Mutating an antibody against a DUF473 domain-containing protein

An asparagine in a helix of the target lies against the second heavy-chain loop of our starting antibody. The target is a DUF473 domain-containing protein from Archaeoglobi, possibly one domain of it, and the binder is an antibody Fv. Nothing here is measured; every structure and outcome is a computed prediction.

Target sequence: MRCYVISGISRYTIEEVLKGNLRTLELRNVVNISSALNAGIGECVFITTAKNVDLSRGVTGIIAEVERKELTTHTMYYSRNDYFEECEMTAVRLKIRPRGVGRIIQVFRKDILSPVEAEVIQLDHFLAR

Starting antibody: VH: EVQLLESGGGLVQPGGSLRLSCAASGFTFSDYRMNWVRQAPGKGLEWVSSISAGGGSTYYADSLKGRFTISRDNSKNTLYLQMNSLRAEDTAVYYCARGGKNAFDIWGQGTLVTVSS VL: QSVLTQPPSASGTPGQRVTISCTGTSSNIGGGNYVSWYQQLPGTAPKLLIYGNEKRASGVPNRFSGSKSGTSASLAISGLRSEDFADYYCGTYDYKKRATVFGGGTRLEIK

Residues marked HC or LC belong to the antibody's heavy or light chain, numbered sequentially along each; unmarked residues belong to the target. Our asparagine is N38. Nearby, HC D31 and HC Y32 rest on I41, and HC R33 forms a salt bridge with E43. Each mutant is built on and compared with the template, the best design so far.

1. What's the likely effect of Y to W at HC position 32 together with R to W at HC position 33? Likely a large loss in binding. In the template, the tyrosine packs on I41 and the arginine pairs with E43. The mutant has no reliable pose to inspect. Tryptophan cannot form that salt bridge, and bulk may also matter, but we cannot divide the blame.

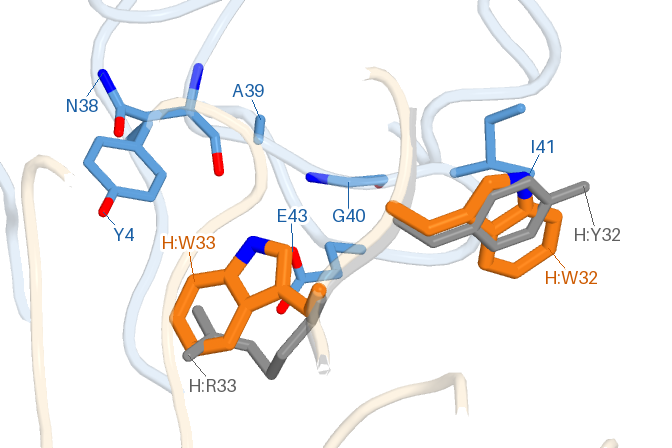
Tryptophans at HC 32 and 33 are overlaid on the template's pose near I41 and E43, with old side chains gray, new ones orange and target residues blue. Here and below, any dashes link polar atoms that lie close in one sampled model; the text follows the consensus of the predictions, so the two can differ.

2. How's binding affected by Y to N at HC position 32? Negatively, the prediction says. The tyrosine ring lies on I41, whereas asparagine only grazes G40 and I41. HC K101 gains a salt bridge with E43, among other shifts, but this apparently cannot make up for the lost hydrophobic packing.

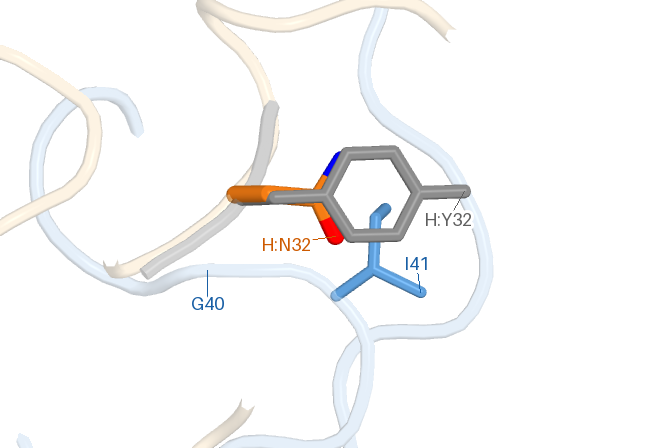
Y to N at HC position 32 is shown with G40 and I41.

3. With D to Q at HC position 31, is the mutant a tighter or a looser binder? Neither; predicted affinity roughly matches the template's. Glutamine keeps the backbone hydrogen bond with I41 and the packing on I41 and K69, and adds a hydrogen bond to the K69 backbone. The aspartate's charge seems dispensable.

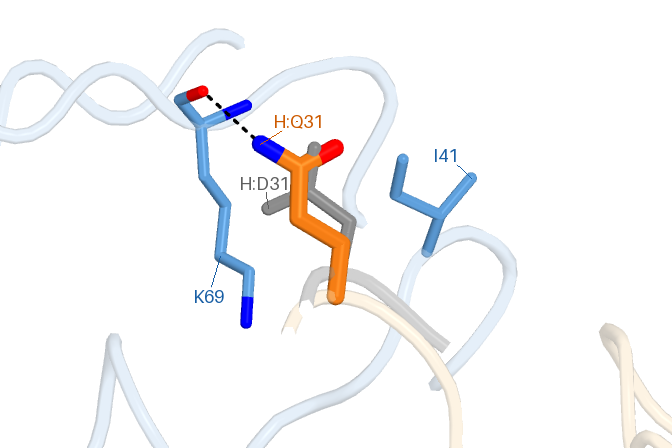
D to Q at HC position 31 is shown with I41 and K69.

4. Suppose we swap Y to Q at HC position 32. Would that be an upgrade? No, a steep predicted downgrade. The tyrosine's packing on I41 gives way to a complex that cannot be placed with confidence. Like asparagine, glutamine is probably a poor substitute for a ring against a hydrophobic side chain.

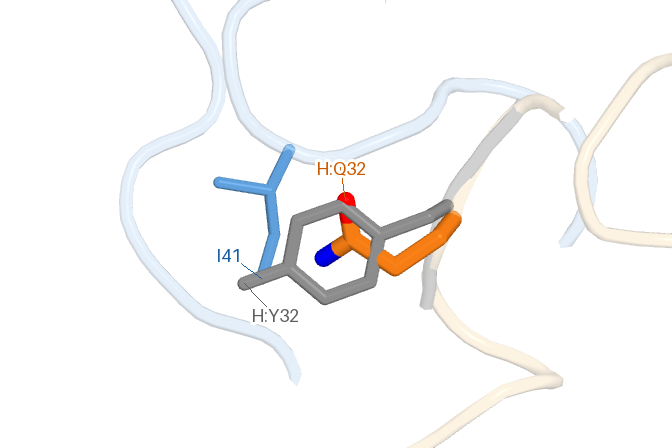
Glutamine at HC 32 is overlaid on the template's pose beside I41.

5. Does G to L at HC position 55 lose or gain affinity? Neither, by prediction. The glycine's backbone hydrogen bond to N38 disappears, and leucine hardly meets that residue. HC S52 and HC G56 also lose bonds to N38. Meanwhile HC N102 bonds backbone to backbone with G42, LC Y93 packs on R2 and LC Y95 on E119, perhaps offsetting the losses.

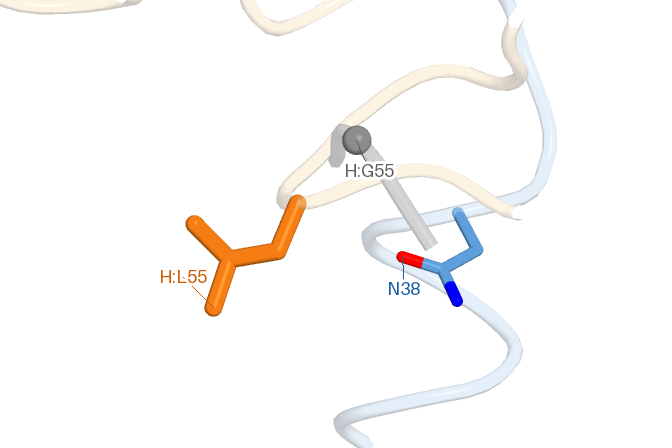
G to L at HC position 55 is shown with N38.

6. What's the likely effect of Y to S at HC position 32 with G to T at HC position 56? Likely a large loss in binding. Serine gives up I41 and merely brushes G40. Threonine keeps the glycine's backbone bond to N38 and adds packing and hydrogen bonding there, but drops the bond to K110. Earlier mutants make the missing tyrosine a suspect, though the threonine may contribute.

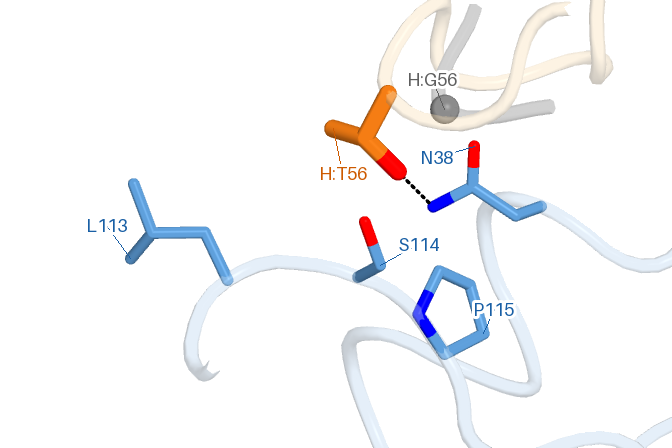
G to T at HC position 56 is shown with N38, L113, S114 and P115.

7. How's binding affected by R to W at HC position 33 with Y to S at HC position 59? Very negatively, in the model. The mutations remove the side chains that form a salt bridge with E43 and a hydrogen bond with E117, and no dependable pose emerges. Either could be responsible.

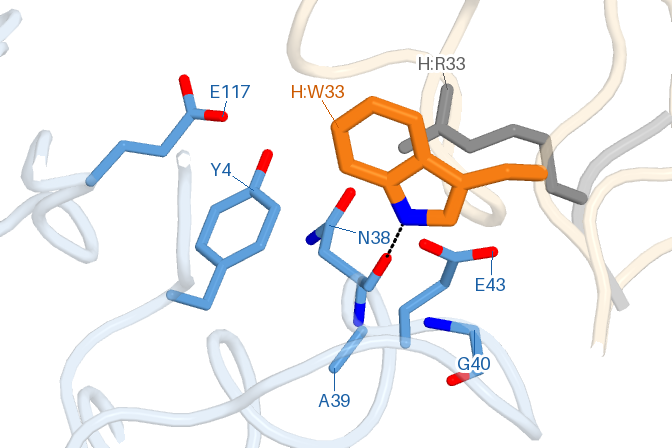
R to W at HC position 33 is shown with Y4, N38, E43 and E117.

8. With R to N at HC position 33 alone, is the mutant tighter or looser? Far looser, as computed. Again the pose is uncertain, and now the arginine's role is isolated. Asparagine is short and neutral, which suggests that E43 needs a long, positive partner, something tryptophan also fails to supply.

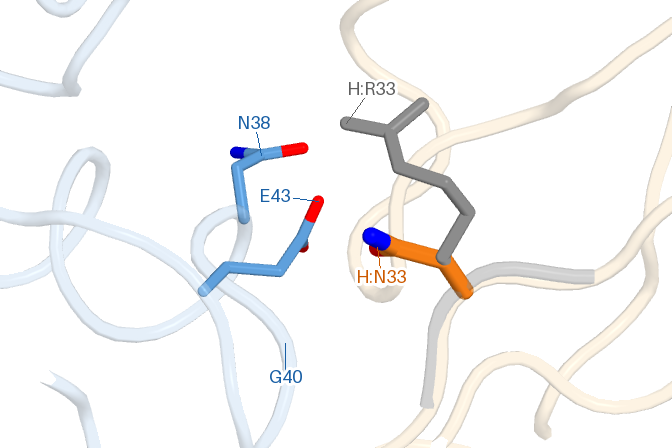
Asparagine at HC 33 is overlaid on the template's pose near N38, G40 and E43.

9. Would swapping Y to H at HC position 59 be an upgrade? No, the prediction is more of a wash. The tyrosine hydrogen bonds to E117, while the shorter histidine only skims R2 and E117. That bond appears to contribute little.

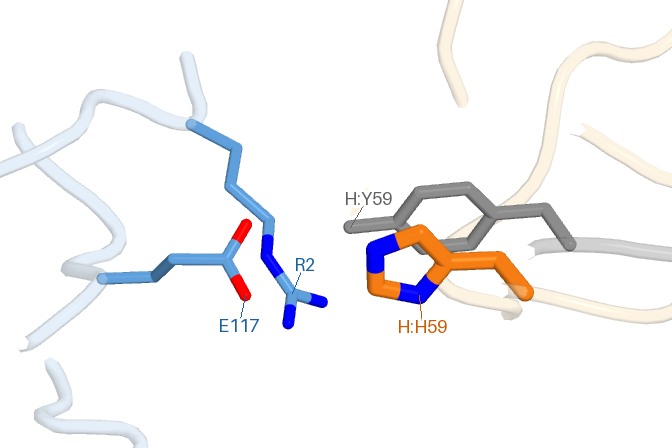
Y to H at HC position 59 is shown with R2 and E117.

10. Does S to D at HC position 52 with G to D at LC position 32 lose or gain affinity? It gains predicted affinity and becomes the template. The serine packs on and hydrogen bonds to N38; HC D52 loses that bond but packs on both N38 and Y4, despite nearing the like-charged E117. LC D32 lightly touches M1 and Q122, where glycine has no steady contact. HC R33 now bonds to Y4, and HC K101 packs on R2 and pairs with E43, while HC G55 and HC S57 lose their bonds to N38 and Y4, respectively. These rearrangements may explain the gain, but neither mutation can claim it alone.

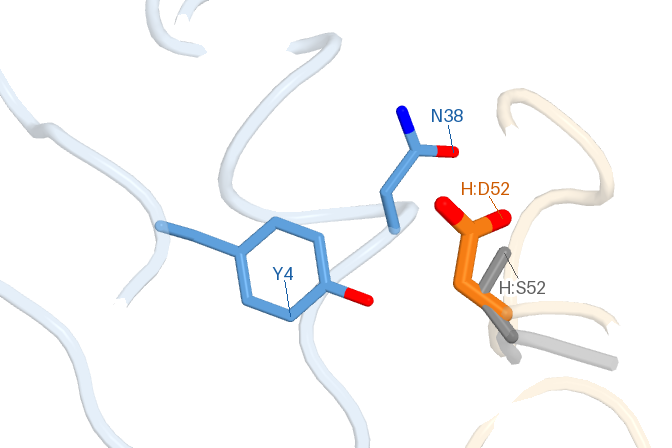
S to D at HC position 52 is shown with Y4 and N38.

11. What's the likely effect of G to A at HC position 56 with S to N at HC position 57? Likely a gain in binding, so both are carried forward. Alanine keeps the backbone bonds to N38 and K110 and adds packing on P115, a natural partner for a methyl group. Asparagine hydrogen bonds to E117, which serine scarcely reaches. The backbones of HC G54 and HC G55 also bond to N38, and HC D52 no longer crowds E117. The pair seems to seat the loop better.

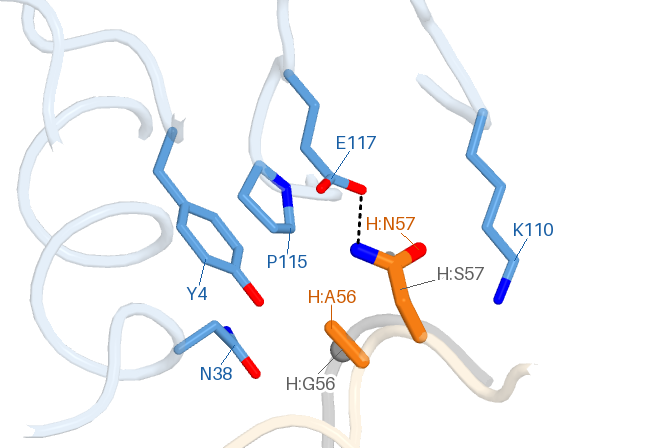
Alanine at HC 56 and asparagine at HC 57 are shown with N38, K110, P115 and E117.

12. How's binding affected by K to R at HC position 101? Positively, by prediction, and this mutant becomes the template. Lysine pairs with E43, whereas arginine's broad charged tip forms salt bridges with both E43 and E117. It also packs on R2. That apparently outweighs the nearby positive charge of R2 and the loss of the HC N57 bond to E117.

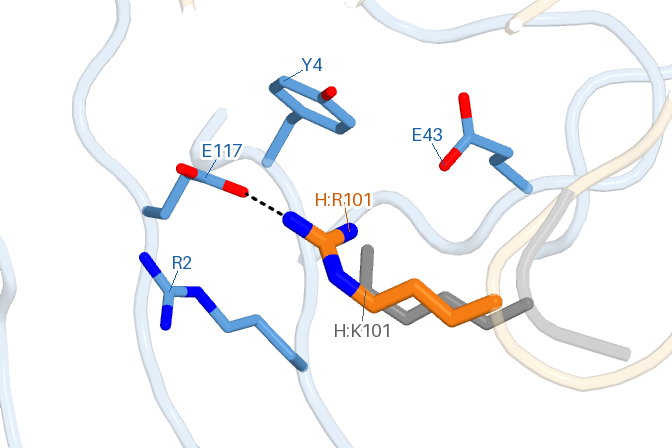
K to R at HC position 101 is shown with R2, Y4, E43 and E117.

13. With G to Q at HC position 100 and R to D at HC position 101, is the mutant tighter or looser? Looser, the model predicts. Glutamine packs on I41, where glycine only grazes E43. Aspartate packs on G42 and bonds to its backbone, but forfeits the arginine's salt bridges and sits near the negative E65. HC R33 also loses its bond to Y4, and HC A56 leaves P115. Charge reversal is a plausible cause, though it is not isolated.

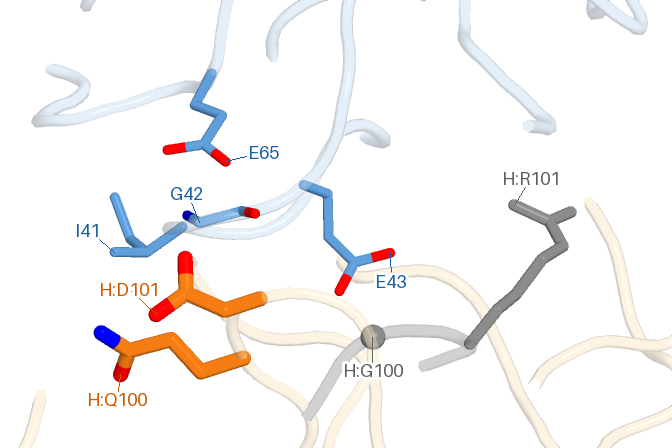
Glutamine at HC 100 and aspartate at HC 101 are shown with I41, G42, E43 and E65, the template overlaid on the mutant's pose.

14. Would swapping D to F at LC position 32 be an upgrade? No, the predicted result is about even. In the current template, the aspartate hydrogen bonds to the Q122 backbone. Phenylalanine instead packs on M1, I121 and Q122, apparently an equal trade.

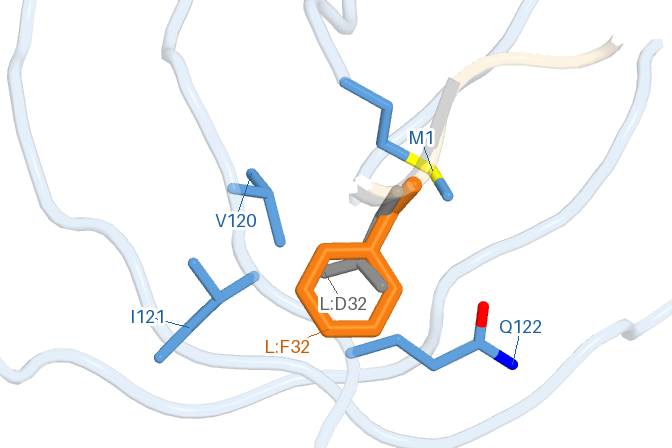
D to F at LC position 32 is shown with M1, I121 and Q122.

15. Does A to L at HC position 53 lose or gain affinity? It loses a great deal of predicted affinity. Alanine packs on N38 and bonds with it backbone to backbone; with leucine, no trustworthy pose is found. Such a close approach probably leaves no room for a large, branched side chain.

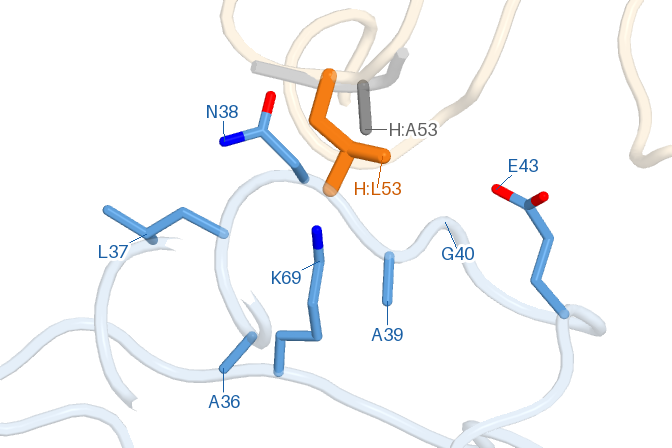
Leucine at HC 53 is overlaid on the template's pose near L37, N38 and E43.

The best design is mutant 12, with a confidently modelled interface and far better predicted binding than the start. It carries HC D52, HC A56, HC N57, HC R101 and LC D32.

Final antibody: VH: EVQLLESGGGLVQPGGSLRLSCAASGFTFSDYRMNWVRQAPGKGLEWVSSIDAGGANTYYADSLKGRFTISRDNSKNTLYLQMNSLRAEDTAVYYCARGGRNAFDIWGQGTLVTVSS VL: QSVLTQPPSASGTPGQRVTISCTGTSSNIGGDNYVSWYQQLPGTAPKLLIYGNEKRASGVPNRFSGSKSGTSASLAISGLRSEDFADYYCGTYDYKKRATVFGGGTRLEIK

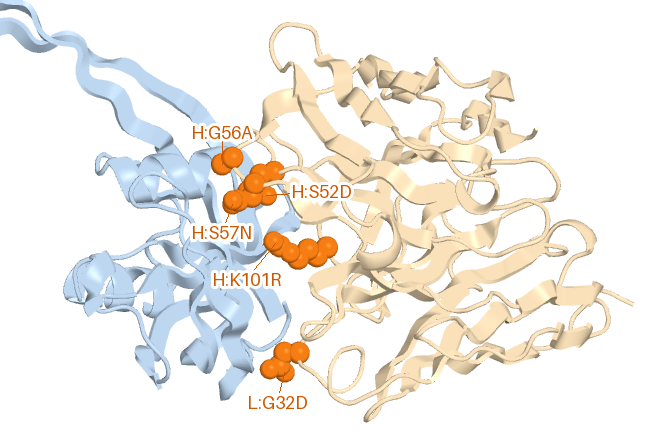
The final complex shows the target in pale blue, the binder in pale orange and the side chains changed from the start as orange spheres.

What does this target want? The predictions favor arginine at HC 33 for E43, arginine at HC 101 to span E43 and E117, and tyrosine at HC 32 to cover I41. Around N38, they favor a loop that binds largely through its backbone, with a small alanine at HC 53. Alanine at HC 56 with asparagine at HC 57, and aspartates at HC 52 and LC 32, are supported only as pairs. HC 31, HC 55, HC 59 and LC 32 each tolerate an alternative without predicted benefit. The changes to avoid are smaller polar residues at HC 32, loss of the positive charge at HC 33, bulk at HC 53 and, probably, an acid at HC 101.